Biochemist: Let's begin with the surface the binder covers. The target is ribosome-binding factor A from the Patescibacteria group, and the binder is a 71-residue minibinder. It lies along an exposed strand of the target and reaches the helices on either side. These are the two chains.
Target sequence: MSKQRHTILTQHLQELAATFVNTQSNKTSLITITNTELAHSLDKIIFYVSVFPETAEGPAIGFLMRKRGECKKYLREKSNINHIPHVEFMIDEGEKSRRRVDELLSE
Starting binder sequence: QPGFYVISSSDFRKLEKYKGASRETLMRAILAFVAKNVNASPEELIKMAKHVLKIFEEYLAKKAAEAKKNQ

Modelled complex:
Amino acid sequence: MSKQRHTILTQHLQELAATFVNTQSNKTSLITITNTELAHSLDKIIFYVSVFPETAEGPAIGFLMRKRGECKKYLREKSNINHIPHVEFMIDEGEKSRRRVDELLSE
Amino acid sequence: QPGFYVISSSDFRKLEKYKGASRETLMRAILAFVAKNVNASPEELIKMAKHVLKIFEEYLAKKAAEAKKNQ
């Protein structure tokens, strides 16, 4: 798969994952998918997320992890791709660290 | 159980039209966007908007870096 096609596929799956989670009601917290890594083997995709407020981080990652299988099914249904990677969700620790530094500098 | 709004690539693409505007104008646009989609107090919405602004700036920087690399 070309670099350009890999990038397009990664972005497409990221958009579909966001749409899948957005079918939930009563939204009180914010999730941003800040980076997405699709393995070149196409066997795994990792969605890195930032959560606000930070107190919602635990509940958010717990929710996302429980929904991994449903997310994969949704990606299969909406993407028309035969081989959908296994879905993982992880906290973007880089963004979290940068935010922490910004907060300390603003004191 | 708290619900979550997930910012999509299409949300960021809509915000790109403000990248040439003043930071105040961009912040107002982001605040309006967050307030439309998230049920939270005004104080929390402002904090969320500040959070989104930082991430959006990083998104723009990443996109600009990718454009240079692909030239």
């Amino acid at each position: 798969m070309s670099k350009q096609r890999h990038t397009i596929l990664t972005q497409h799956l990221q958009e579909l994952a966001a749409t899948f989670v957005n079918t939930q009601s009563n939204k009180t917290s914010l999730i941003t998918i800040t980076n997405t890594e699709l393995a070149h083997s196409l066997d795994k995709i990792i969605f890195y997320v930032s959560v606000f407020p930070e107190t919602a981080e635990g509940p958010a990652i717990g929710f996302l992890m429980r929904k991994r299988g449903e997310c994969k099914k949704y990606l299969r249904e909406k993407s028309n791709i035969n081989h959908i990677p296994h879905v993982e969700f992880m906290i973007d620790e880089g963004e979290k660290s940068r935010r922490r530094v910004d907060e300390l500098l603003s004191e | 159980q708290p619900g979550f709004y997930v910012i999509s690539s299409s949300d960021f693409r809509k915000l790109e039209k403000y990248k040439g505007a003043s930071r105040e104008t961009l912040m107002r646009a982001i605040l309006a966007f967050v307030a439309k989609n998230v049920n939270a107090s005004p104080e929390e919405l402002i904090k969320m908007a500040k959070h989104v602004l930082k991430i959006f700036e990083e998104y723009l920087a990443k996109k600009a870096a990718e454009a240079k690399k692909n030239q």

Structural biologist: The target strand running from S29 to N35 is the spine of that surface. Binder strand residues G3 to I7 pair with it backbone to backbone, while binder F4 sits in a greasy patch formed by target I31, P59, A60 and F63. The binder's third helix crosses target F52 and then meets a charged helix carrying E95, R98, R99 and D102. Structures and binding outcomes alike are computed from models of the two chains together; none of this is measured.

Biochemist: First edit: F4Y. The old F4 touches target S29, I31, P59, A60 and F63. Is the F4Y mutant a weaker or stronger partner for the target?

Structural biologist: Apparently neither; predicted binding is about the same, and the starting design stays the working design. Y4 keeps S29, I31, A60 and F63, loses P59, and its side chain hydrogen-bonds to the backbone of A60. Tyrosine is still a large aromatic, which probably explains why the patch accepts it.

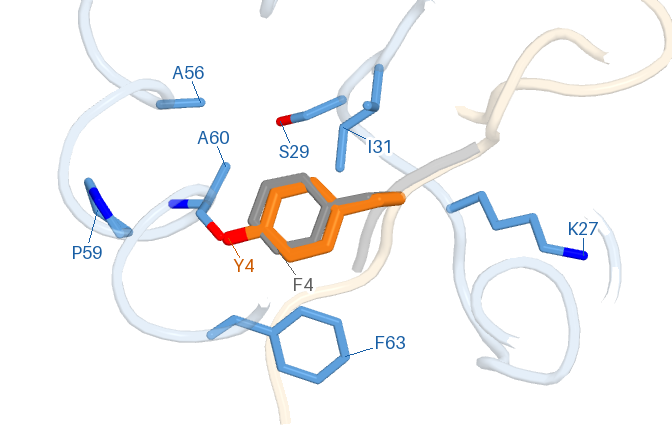
Close-up of F4Y, with the old side chain in gray, the new one in orange and target residues including I31, A60 and F63 in blue. Each close-up shows one of several predicted models, with close polar atoms joined by dashes; the discussion ignores those that don't recur across predictions.

Biochemist: Now two edits on the third helix, M48I/I55L. M48 rests against target F52, and I55 against T32, T34 and E95. We would like to know, if possible, whether this mutant should be considered a downgrade from the working design.

Structural biologist: Yes, a downgrade, and a large one by prediction. The working design is unchanged. Neither new side chain is placed reliably in the model, so the contacts don't explain the loss. Nor can we say which edit is responsible, even though both swaps keep the side chains hydrophobic.

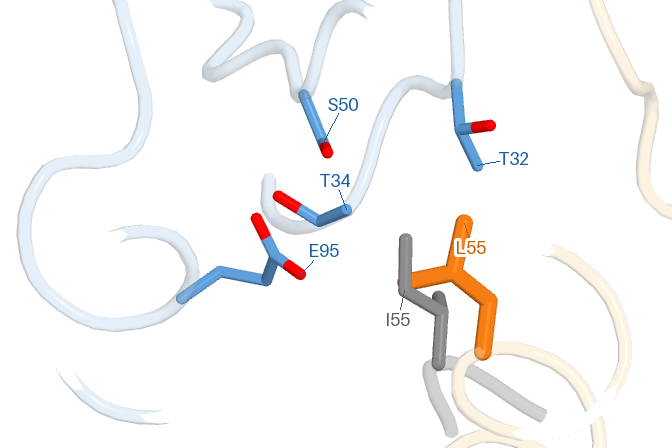
Close-up of I55L beside target T32, T34, S50 and E95.

Biochemist: Next is F12M/N39D. F12 lies on target T32, and N39 pairs with K27 through backbone hydrogen bonds. Is F12M/N39D something I'd regret ordering, binding-wise?

Structural biologist: Probably; predicted binding gets worse, so we keep the working design. M12 has only a marginal contact with T32, while D39 keeps its backbone pairing with K27. Binder S10 also loses its hydrogen bond to E15. Trading an aromatic ring for a thinner, flexible chain may weaken the T32 contact, but the two edits can't be separated here.

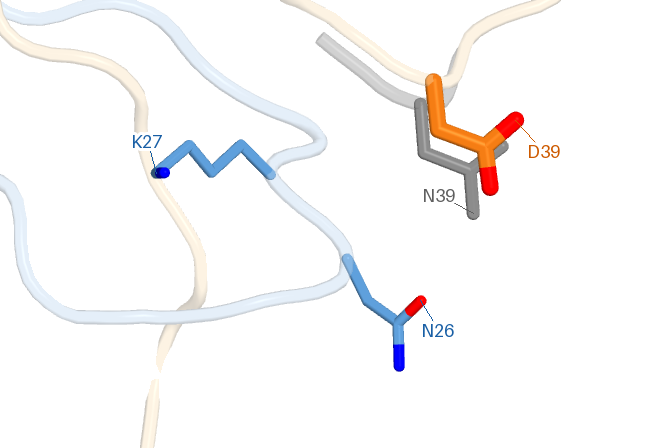
Close-up of N39D beside target N26 and K27.

Biochemist: Back to position 4, with F4Q/S10N. F4 has the contacts we described, and S10 hydrogen-bonds to target E15 through both its backbone and its side chain. In what direction, if any, would F4Q/S10N move binding to the target?

Structural biologist: Downward, and far, according to the prediction. The working design stands. Q4 still touches I31, A60 and F63, and its backbone bonds to S25, but S29 and P59 are gone. N10 has little contact left with E15. S9 loses its backbone bond to E15 as well, V38 leaves T28, and I55 leaves E95. A polar glutamine is likely a poor match for a greasy patch, though S10N may share the blame.

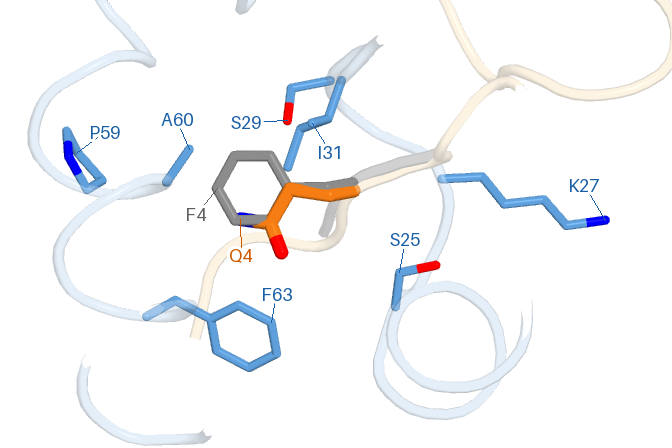
Close-up of F4Q among target residues including S25, I31, A60 and F63.

Biochemist: K47R, then. K47 lies against target F52. Is the K47R mutant a weaker or stronger partner?

Structural biologist: Apparently neither; the model predicts roughly equal binding, and the working design carries on. R47 keeps the F52 contact. Both side chains are long and positively charged, so a small effect seems reasonable.

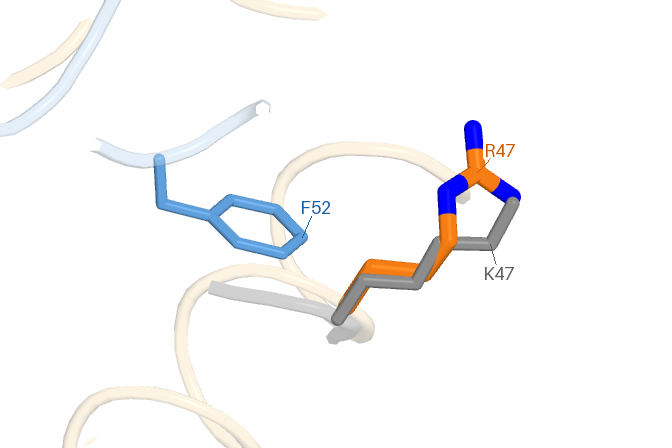
Close-up of K47R beside target F52.

Biochemist: Now Y5L. Y5 touches target N22, K27 and L30, and its backbone pairs with S29 and I31. Should we consider this mutant a downgrade from the working design?

Structural biologist: No, an upgrade, and a large one by prediction. Y5L is carried forward as the new working design. L5 keeps the backbone pairing and the L30 contact but gives up N22 and K27. Elsewhere, I7 gains backbone pairing with I33, S9 a backbone bond to Q14, and S10 a contact with E15. Against that, G3 loses its pairing with S29, F4 its contact with P59, and V6 its contact with I31. Leucine against leucine is a good hydrophobic match, but such a mixed tally doesn't really account for the size of the gain.

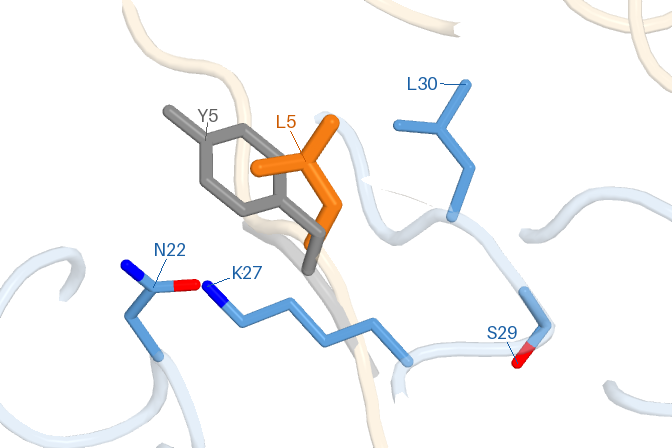
Close-up of Y5L beside target N22, K27, S29 and L30.

Biochemist: With L5 in place, take N39D by itself. N39 now hydrogen-bonds to target N26 as well as pairing with the backbone of K27. Is N39D something I'd regret ordering?

Structural biologist: Probably; binding is predicted to get much worse, and the L5 design remains the working design. D39 keeps the K27 pairing but loses the bond to N26, and S9 loses its backbone bond to Q14. Aspartate is nearly the same size as asparagine but negatively charged, so the charge, the lost N26 bond or both may be the problem.

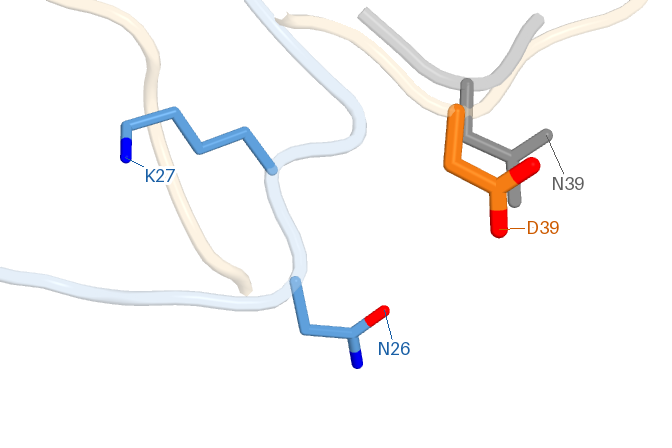
Close-up of N39D, made in the design carrying L5, beside target N26 and K27.

Biochemist: Next comes S9D/E44M. S9 bonds to target Q14 through its backbone, and its side chain hydrogen-bonds to Q14 and E15. E44 has no lasting contact with the target. In what direction would S9D/E44M move binding?

Structural biologist: Upward, the prediction says. Both edits are carried forward, so the working design now has L5, D9 and M44. D9 keeps the backbone bond to Q14 and touches its side chain, but the side-chain hydrogen bonds are gone. M44 makes a new contact with P53. That added hydrophobic contact is a plausible source of the gain, but the edits come as a pair, so neither gets the credit alone.

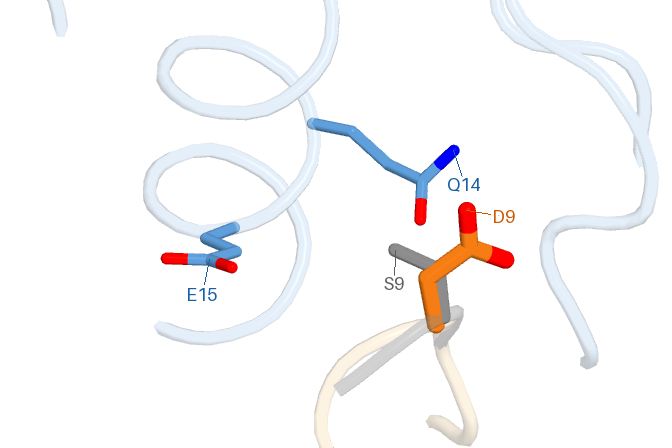
Close-up of S9D beside target Q14 and E15.

Biochemist: Position 47 again, this time K47Q. K47 still lies against F52. Weaker or stronger?

Structural biologist: Apparently neither; predicted binding barely changes, and the working design stays put. Q47 also rests on F52. Since glutamine is uncharged, a positive charge doesn't seem to be needed here.

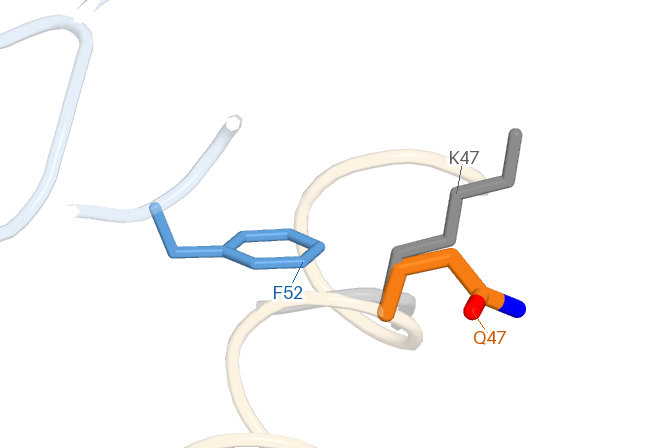
Close-up of K47Q beside target F52.

Biochemist: And F4M? In the working design, F4 touches target S29, I31, A60 and F63. Is the mutant a downgrade?

Structural biologist: Yes, a downgrade, as predicted by the model, so F4 stays. M4 keeps I31, A60 and F63 but loses S29. Nearby, M48 trades L30 for S29, and V52 picks up L30. Methionine is hydrophobic but lacks the aromatic ring that phenylalanine and tyrosine share, which may be what the patch misses.

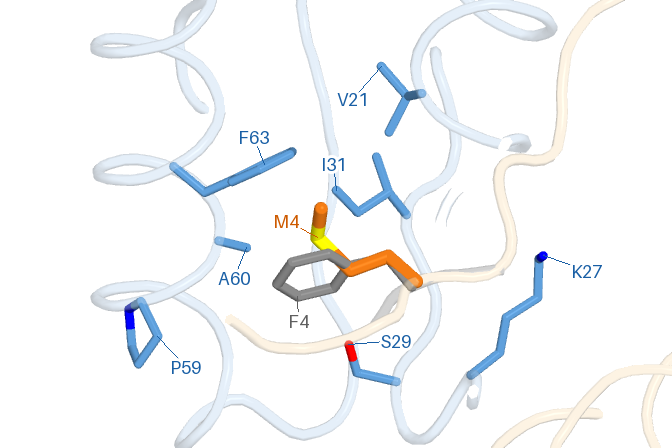
Close-up of F4M among target residues including S29, I31, A60 and F63.

Biochemist: Two edits again: N39A/E58R. N39 bonds to N26 and pairs with the backbone of K27, while E58 forms a salt bridge with target R98. Would I regret ordering this one?

Structural biologist: Probably; the expected binding is worse, and the working design is unchanged. A39 keeps the K27 pairing but can't replace the side-chain bond to N26. R58 forms salt bridges with E95 and D102, yet it now sits close to R98, which has the same charge. D9 also swaps its backbone bond and contact with Q14 for a side-chain hydrogen bond. Repulsion from R98 and the lost N26 bond are both reasonable suspects, and this mutant can't tell them apart.

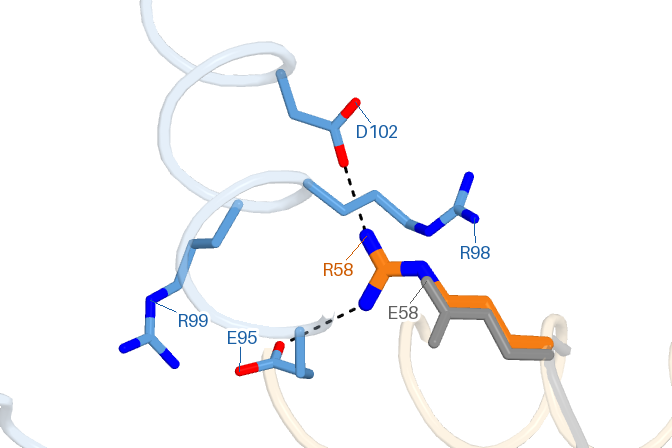
Close-up of E58R beside target E95, R98, R99 and D102.

Biochemist: On the first helix, D9L/F12N. D9 holds Q14 through its backbone and touches its side chain, and F12 lies on T32. In what direction does binding move?

Structural biologist: Downward, by prediction, so the working design keeps D9 and F12. L9 shifts onto T32, while N12 only grazes Q11. S8 gains a hydrogen bond to Q14 and S10 a contact with Q11, but E58 ends up near D102, another negative charge. Small, polar asparagine is probably a poor stand-in for phenylalanine, although D9L may contribute too.

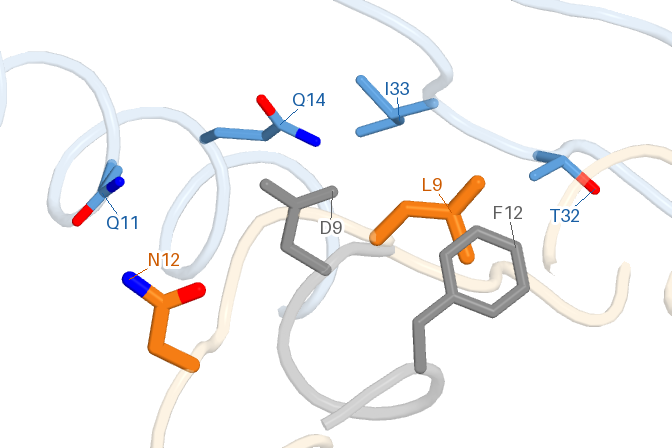
Close-up of D9L and F12N beside target Q11, Q14, T32 and I33.

Biochemist: R13Q next. R13 forms a salt bridge with target E15. Is the mutant a weaker or stronger partner?

Structural biologist: Apparently neither; the prediction is close to level, and the working design keeps R13. Q13 has no lasting contact with the target. The salt bridge therefore seems to add little, perhaps because it is exposed to water.

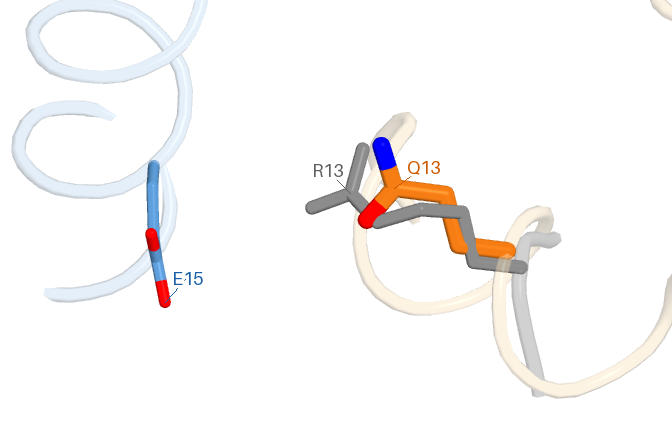
Close-up of R13Q beside target E15.

Biochemist: Now E58K alone, which removes the salt bridge to R98. Is it a downgrade from the working design?

Structural biologist: Yes, a downgrade in the predictions, and E58 stays. K58 forms a salt bridge with E95 but lies against R98, a like charge, and I55 loses its contact with E95. The likely reason is that a positive side chain is unwelcome beside R98, even with an acid in reach.

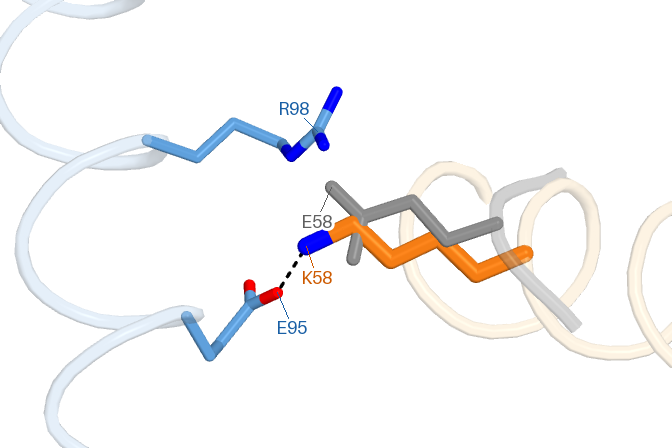
Close-up of E58K beside target E95 and R98.

Biochemist: Then R13N/N37A. R13 has its salt bridge with E15, and N37 has only a slight contact with K27. Is this one I'd regret ordering?

Structural biologist: Not really; predicted binding is essentially unchanged, and so is the working design. N13 has no lasting contact, and A37 keeps the same slight touch on K27. Little contact is at stake at either position, which fits the result.

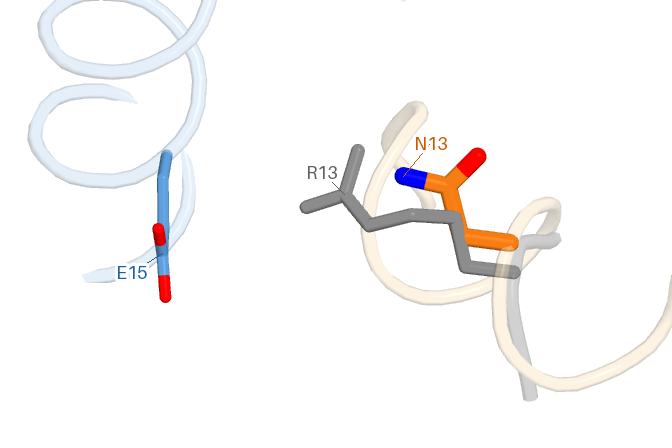
Close-up of R13N beside target E15.

Biochemist: And F4W/M48W? F4 fills its patch by S29, I31, A60 and F63, and M48 touches L30 and F52. Which way does binding go?

Structural biologist: Downward, and by a large margin in the prediction. The working design stands. Neither tryptophan is placed reliably, so the contacts offer no explanation. Tryptophan is bulkier than either residue it replaces, so crowding is possible, but the two edits can't be told apart.

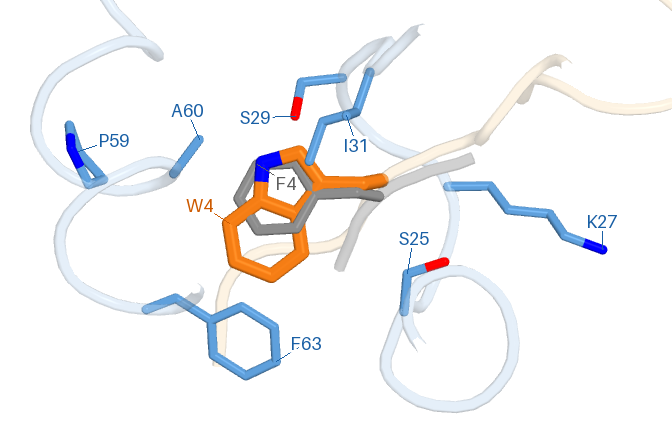
Close-up of F4W among target residues including S29, I31, A60 and F63.

Biochemist: So which design comes out best overall?

Structural biologist: The one carrying Y5L, S9D and E44M, predicted to bind far better than the starting design.
Final binder sequence: QPGFLVISDSDFRKLEKYKGASRETLMRAILAFVAKNVNASPEMLIKMAKHVLKIFEEYLAKKAAEAKKNQ

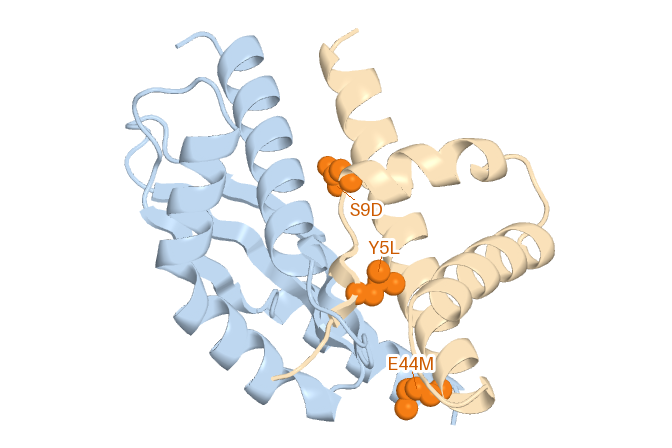
The whole final complex, with the target in pale blue, the binder in pale orange and the side chains that differ from the start as orange spheres.

Biochemist: What does this target want from a binder, then?

Structural biologist: The predictions favor a binder strand that pairs with S29 to I33, with a large aromatic at position 4 for the patch around I31, A60 and F63. Phenylalanine and tyrosine do equally well there, and methionine is worse. Glutamine and tryptophan also fare badly, though each was tried with a second edit. At position 5, facing L30, leucine is favored over tyrosine.

Biochemist: And beyond the strand?

Structural biologist: Keep asparagine at 39, where aspartate alone is costly and alanine loses in a pair. Keep a negative side chain at 58 to meet R98: lysine alone is worse, and arginine is worse alongside N39A. Phenylalanine at 12 looks useful against T32, and M48 and I55 look best left alone, but those positions were changed only in pairs. D9 with M44 is favored as a combination. Positions 13 and 47 are forgiving, so they are good places to adjust other properties. Above all, avoid putting positive charge beside R98 or polar groups in the greasy patch.